The target is Barstar (barnase inhibitor) from Comamonadaceae.

Target sequence: MPITGPQYLIELHGVRDMDAFTSAFNTGLINAAGGHWGGNWDAFNDYLSWPAEDSYTLILDGWTSCNALGERDLAIFEGILASNPHVLVRLT

Starting minibinder sequence: MSKKLSSKEVLKELIIQLKKIIKIREMFIKFLEEKEKGNIKKAKKILAEVREEARITNRELKRLAKYNPEFKELLEMLKELQREINRV

Predicted structure:
């Protein structure tokens, strides 16, 4: 099924630490939106609204093999995505 | 607004949005003052409000800039302020 509308691909296959996780998001989303994410979760939340599109699909490619986030960070990440309904998440 | 505004409407809206950016900067300065005083709980509350107001204004300016390029400079001013906020 084709994904309609704008999409951003985050390459997470084999990503196993926070530095690699932040790098994947900078490469796939945040640099293109004019930002730079250093790992601060409040900044991450800000950047989700920086792309020009009113809404978009965030493709988390390799999510099941990504073990970069501990329990606390994972909960924060998921909570931020849930609080930003303009970001449509797809796990691949 | 996702529409082309008249010149008069643009001027009114530029003033409104500029005032919002100024308020966000004033709140950020207050955050820095409370942090300097050691009022950490109060400072954290102010910073959360700063971030929320900036996110709302970012979305408003982004929608305005879609059909009214006059707002692009304000959006960049806000993004630069958000960069400052995110460095703390």
């Amino acid at each position: 099924m084709p994904i309609t509308g704008p999409q951003y691909l985050i390459e997470l296959h084999g990503v196993r630490d926070m530095d690699a996780f932040t790098s994947a998001f900078n490469t796939g989303l945040i640099n293109a939106a004019g930002g730079h994410w250093g790992g601060n979760w409040d900044a991450f939340n800000d950047y989700l609204s920086w792309p020009a599109e009113d809404s978009y699909t965030l493709i988390l490619d390799g999510w099941t093999s990504c073990n970069a986030l501990g329990e606390r960070d994972l909960a924060i990440f998921e909570g931020i995505l849930a609080s930003n309904p303009h970001v449509l998440v797809r796990l691949t | 607004m996702s529409k082309k505004l008249s010149s008069k409407e643009v001027l009114k809206e530029l003033i409104i949005q500029l005032k919002k950016i100024i308020k966000i900067r004033e709140m950020f300065i207050k955050f820095l003052e409370e942090k300097e005083k050691g009022n950490i709980k109060k400072a954290k509350k102010i910073l959360a409000e700063v971030r929320e107001e900036a996110r709302i204004t970012n979305r408003e300016l982004k929608r305005l800039a879609k059909y009214n390029p006059e707002f692009k400079e304000l959006l960049e001013m806000l993004k630069e302020l958000q960069r400052e906020i995110n460095r703390v």

All structures and binding changes described here are computed predictions, and none has been confirmed by measurement.

## Variant 1: R51Y

Compared with the starting design, which is the first template, R51Y is predicted to reduce affinity. R51, in binder helix 2, lies against target D42 and forms salt bridges with D42 and D46. The variant cannot be placed reliably on the target, possibly because this template depends on charge pairing that tyrosine cannot supply. The edit is dropped.

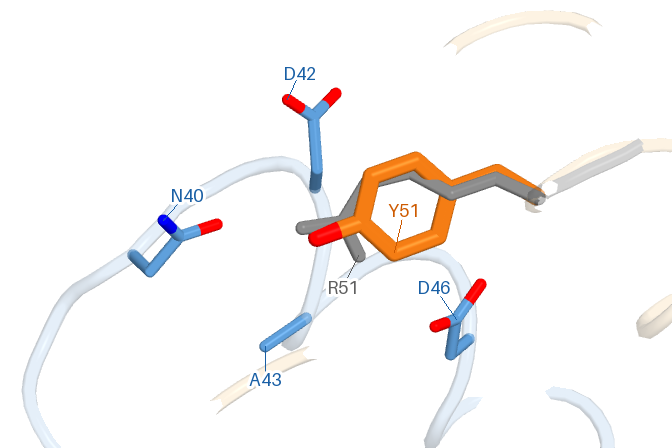
R51Y overlaid on the template's pose, with the old side chain in gray, the new one in orange, and target N40, D42, A43 and D46 in blue. Each close-up shows one of several predicted models, with close polar atoms joined by dashes; the text counts only contacts that most of the models share.

## Variant 2: Q82P

Predicted binding deteriorates after Q82P. In binder helix 3, Q82 rests against target W50 and hydrogen-bonds to it. The variant has no dependable pose, but proline would be expected to remove that bond and distort the helix. Q82 stays.

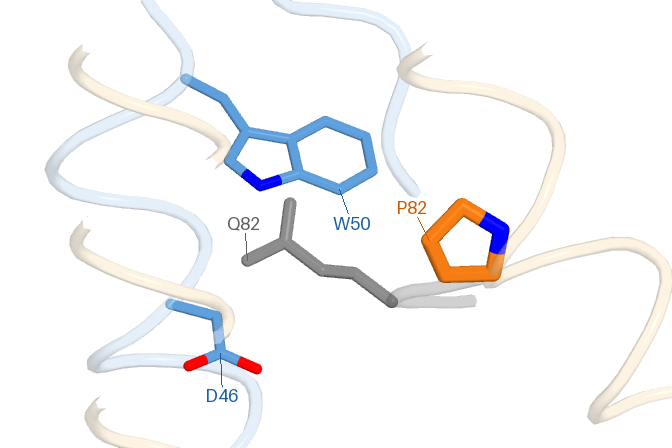
Q82P overlaid on the template's pose, with target D46 and W50.

## Variant 3: K79H

K79H is predicted to give a better binder. Both side chains contact target W50 from helix 3, and the flat histidine ring may suit the indole better than a flexible lysine does. Elsewhere, binder N58 gains a hydrogen bond to the backbone of target S49, while binder R55 loses its packing against target N45. This variant becomes the template.

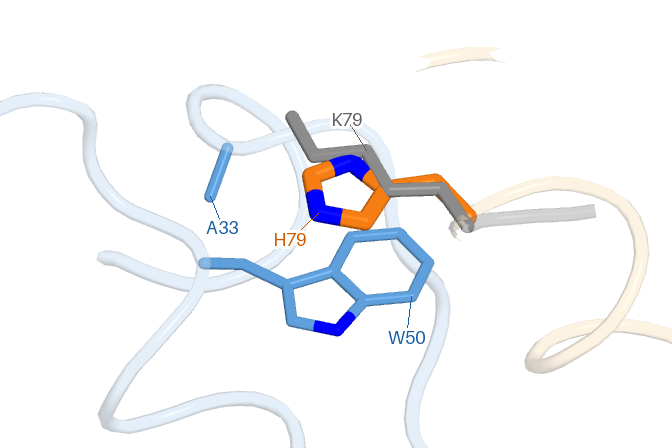
K79H with target A33 and W50.

## Variant 4: R51Y

On the K79H template, R51Y is modelled as a strongly affinity-reducing edit. It removes an arginine that contacts target D42 and pairs with D46, and no reliable complex emerges. The positive charge still appears to matter in this setting, and the template is unchanged.

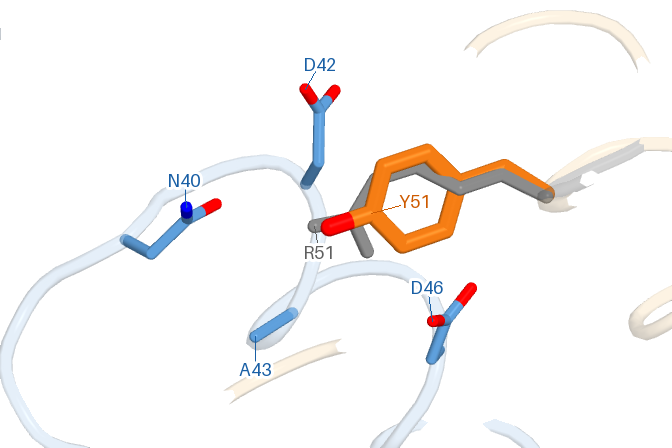
R51Y overlaid on the template's pose, near target N40, D42, A43 and D46.

## Variant 5: R51E

With R51E, the binder's predicted hold on the target is looser. The salt bridge to target D46 is lost, and the new carboxylate sits close to target D42. Repulsion between these like charges plausibly adds to the cost, despite a new backbone hydrogen bond between binder N86 and target N40. The edit is not kept.

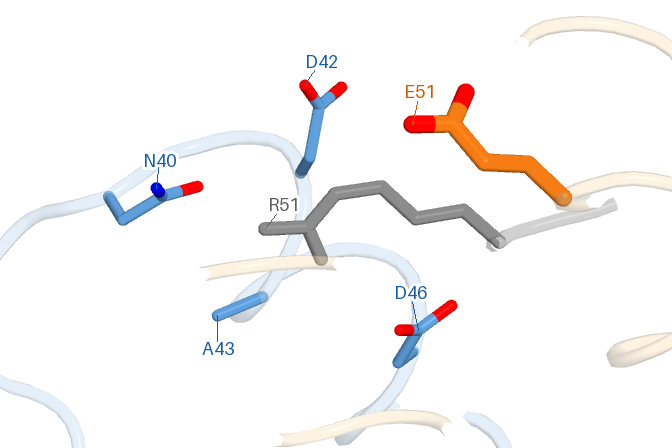
R51E with target N40, D42, A43 and D46.

## Variant 6: R51E/N58T

The binder bearing R51E/N58T is predicted to engage the target far less tightly than the template does. Both edits fall in helix 2, where R51 pairs with target D46 and N58 bonds to the backbone of target S49. Threonine may be too short to keep that bond, although without a trustworthy pose its role is uncertain. Neither edit is carried forward.

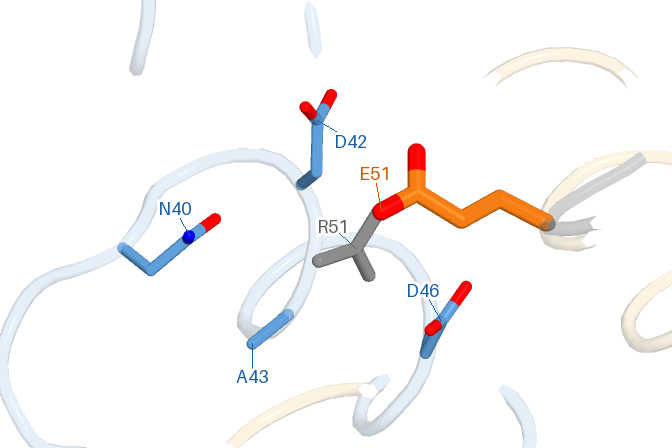
The R51E edit overlaid on the template's pose, near target D42 and D46.

## Variant 7: H79W

Relative to the template, H79W is predicted to reduce affinity sharply. Binder H79 lies against target W50, whereas the tryptophan variant finds no well-defined placement. Since histidine outperforms both lysine and tryptophan, the position may favor a compact ring and lack room for a larger one. H79 is retained.

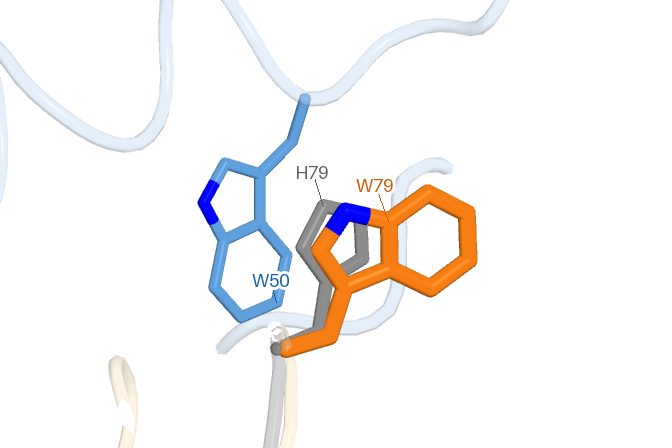
H79W overlaid on the template's pose, beside target W50.

## Variant 8: N58H/N86H

Computed binding improves after N58H/N86H. In helix 2, position 58 trades its hydrogen bond to the target S49 backbone for packing against S49 and W50. In helix 3, H86 keeps the asparagine's contact with target A43 and hydrogen bond to Y47, and adds packing against D46 and Y47 and a hydrogen bond to D46.

Binder R51 and R55 both lose their salt bridges to target D46. The broader contacts of the rings may outweigh that loss, but neither edit can be credited alone. Both enter the template.

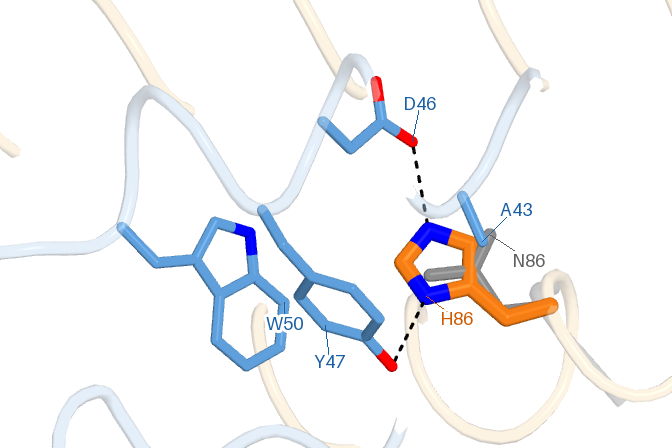
The N86H edit with target A43, D46, Y47 and W50.

## Variant 9: K62M/R83K

K62M/R83K is predicted to give a much worse binder. K62, in helix 2, hydrogen-bonds to the target backbone at S49, P51 and E53, which methionine's side chain cannot do. R83, in helix 3, bonds to the backbone of target G34 and leans on W50, an arrangement the shorter lysine may not reproduce. The variant has no reliable pose, and the two effects cannot be separated. The template stands.

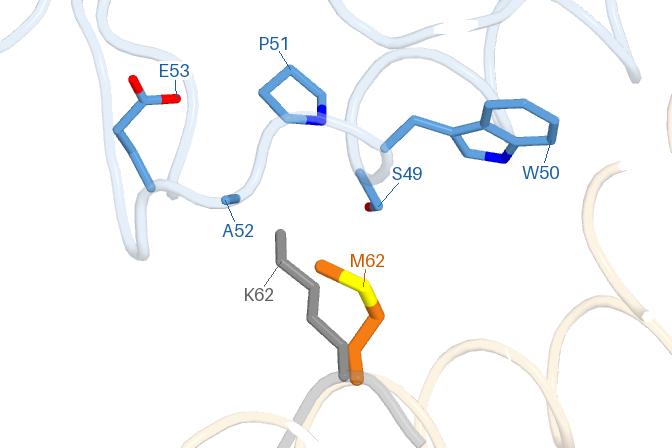
The K62M edit with target S49, W50, P51, A52 and E53.

## Variant 10: K66E/Q82E

In the modelled complex, K66E/Q82E is a strongly affinity-reducing pair of edits. K66, in binder helix 2, forms a salt bridge with target D54, and binder Q82 touches target W50. The variant's placement is unresolved. Added negative charge probably suits this acidic surface poorly, though either edit could dominate. Both are discarded.

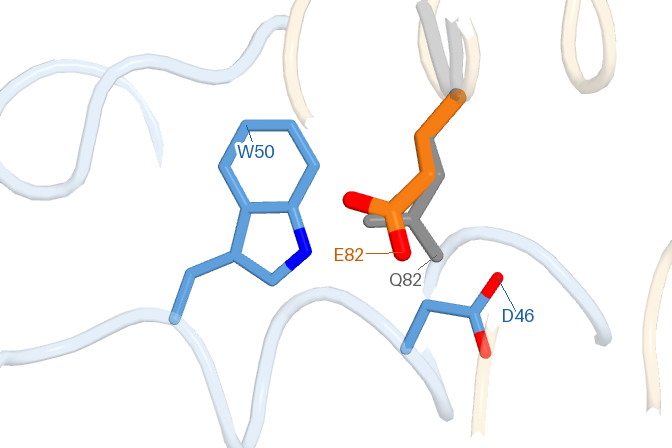
The Q82E edit overlaid on the template's pose, with target D46 and W50.

## Variant 11: R51Y

With R51Y on the template containing H58, H79 and H86, the predicted hold on the target is much tighter. Here R51 contacts target D42 and forms a salt bridge only with that residue. Y51 gives up the bridge, but packs against both D42 and D46 and hydrogen-bonds to target N40.

The same edit is unfavorable in variants 1 and 4, and only N58H/N86H distinguishes this variant from variant 4. One interpretation is that once binder H86 engages target D46, the arginine's charge becomes dispensable and the tyrosine's ring and hydroxyl offer more. R51Y joins the template.

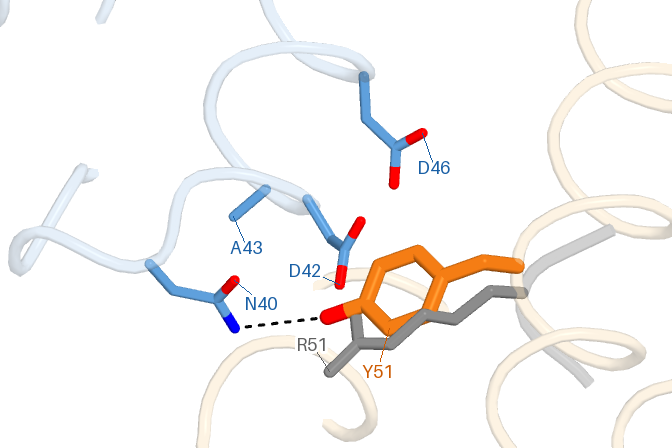
R51Y with target N40, D42, A43 and D46.

## Variant 12: Q82R

The binder bearing Q82R is expected to engage the target far less tightly than the template does. Q82 both contacts and hydrogen-bonds to target W50 in this template, while arginine yields no convincing pose. Together with the proline and glutamate variants, this suggests a preference for a neutral amide of glutamine's size. Q82 is kept.

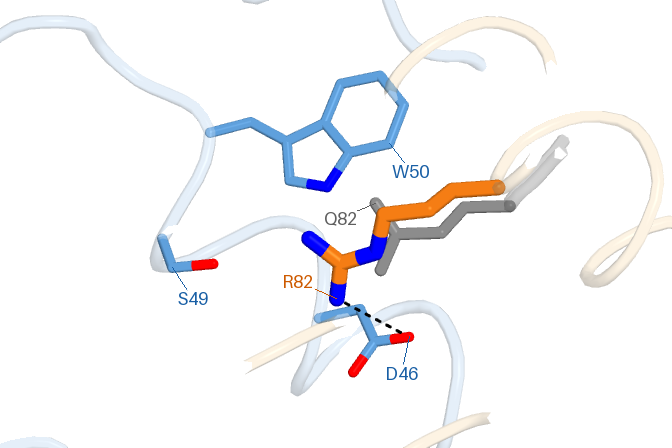
Q82R with target D46, S49 and W50.

## Variant 13: K62N

Against the template, K62N is predicted to lower affinity greatly. Binder K62 lies along target A52 and bonds to the backbone of S49, P51 and E53, whereas N62 only grazes S49. Asparagine is polar, but it seems too short to reach the carbonyl groups that receive the lysine's amino group. The edit is rejected.

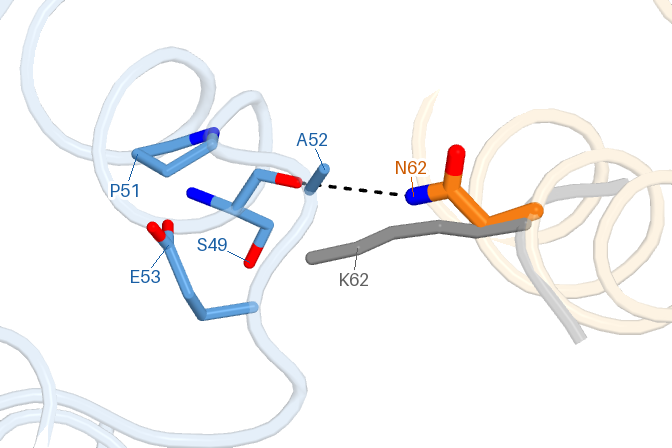
K62N with target S49, P51, A52 and E53.

## Variant 14: H86Q

Predicted binding deteriorates markedly after H86Q. Binder H86 sits against target A43, D46 and Y47 and hydrogen-bonds to D46 and Y47. With glutamine, the complex cannot be modelled with confidence. An amide can also form hydrogen bonds, so the rigid ring's shape may be what matters. H86 remains.

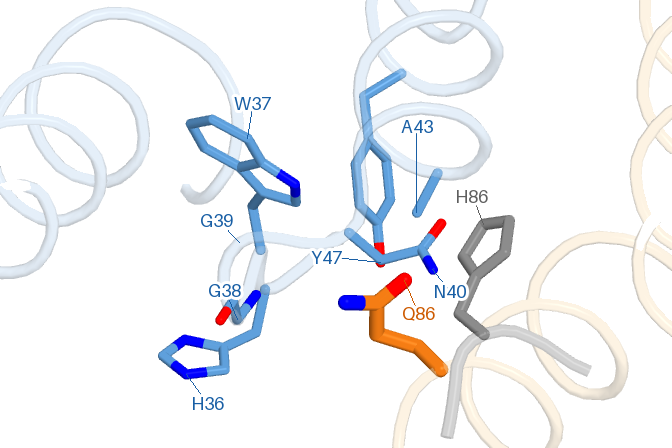
H86Q with nearby target residues, including N40, A43 and Y47.

## Variant 15: R55N

R55N is computed to give a far worse binder. R55, in helix 2, makes only marginal contact with target N45 and D46. The variant adopts a different pose, in which N55 meets target L88 and bonds to the backbone of target V89. The arginine's sparse contacts do not explain so large a loss, though its charge may help orient the binder on the acidic surface. The template keeps R55.

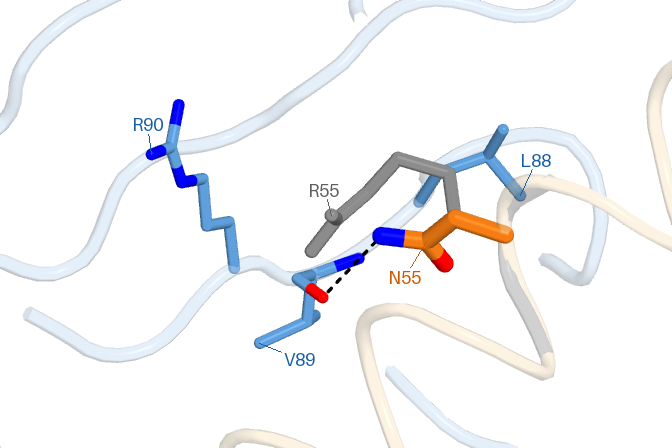
R55N with the template binder overlaid on the new pose, beside target L88, V89 and R90.

## Variant 16: H58F/R83K

H58F/R83K is predicted to be a strongly affinity-reducing combination. F58 retains the histidine's packing against target S49 and W50. K83 still touches W50 but lacks the arginine's bond to the target G34 backbone.

Elsewhere, binder Y51 loses its bond to target N40 and its contact with D46, and binder H86 loses its bond to target Y47. New packing of binder R55 against target N45, and of H86 against W50, apparently fails to compensate. Neither edit is tested alone, and neither is kept.

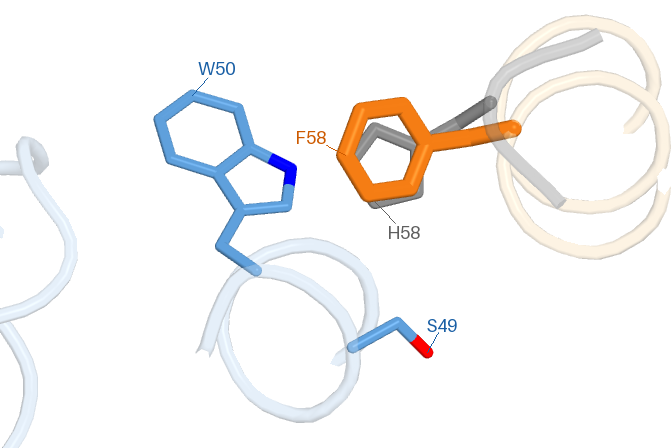
The H58F edit with target S49 and W50.

## Final design and target preferences

The best design overall is variant 11, which carries R51Y/N58H/K79H/N86H. It has a confidently modelled interface and is predicted to bind far better than the starting design.

Final sequence: MSKKLSSKEVLKELIIQLKKIIKIREMFIKFLEEKEKGNIKKAKKILAEVYEEARITHRELKRLAKYNPEFKELLEMLHELQREIHRV

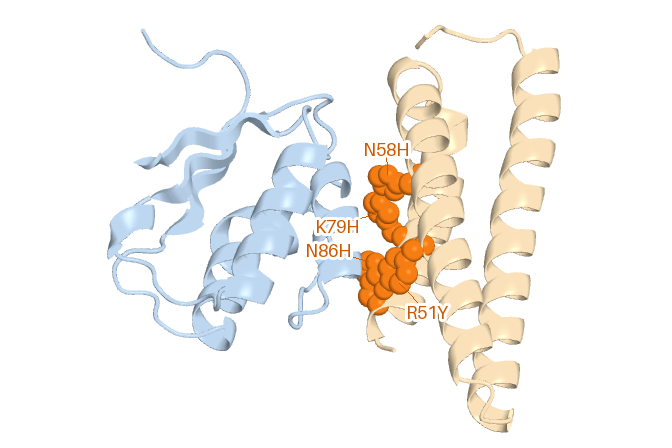
The whole final complex, with the target in pale blue, the binder in pale orange, and the R51Y/N58H/K79H/N86H side chains as orange spheres.

The predictions favor a binder that surrounds target W50 from helices 2 and 3. Compact histidine rings serve at binder positions 58 and 79, a neutral hydrogen-bonding glutamine at 82, and an arginine at 83 that also reaches the target G34 backbone. Position 62 calls for a long donor such as lysine to bond to the target backbone at S49, P51 and E53, while binder K66 supplies a positive partner for target D54. At 86, histidine combines packing with hydrogen bonds to target D46 and Y47. At 51, tyrosine is favored once H58 and H86 are present, and arginine is preferred without them.

The predictions argue against acidic side chains facing target D42 or D54, proline or charged residues at binder position 82, tryptophan at 79, a short side chain at 62, glutamine at 86, and the H58F/R83K pair. They also favor keeping binder R55, even though it makes little direct contact.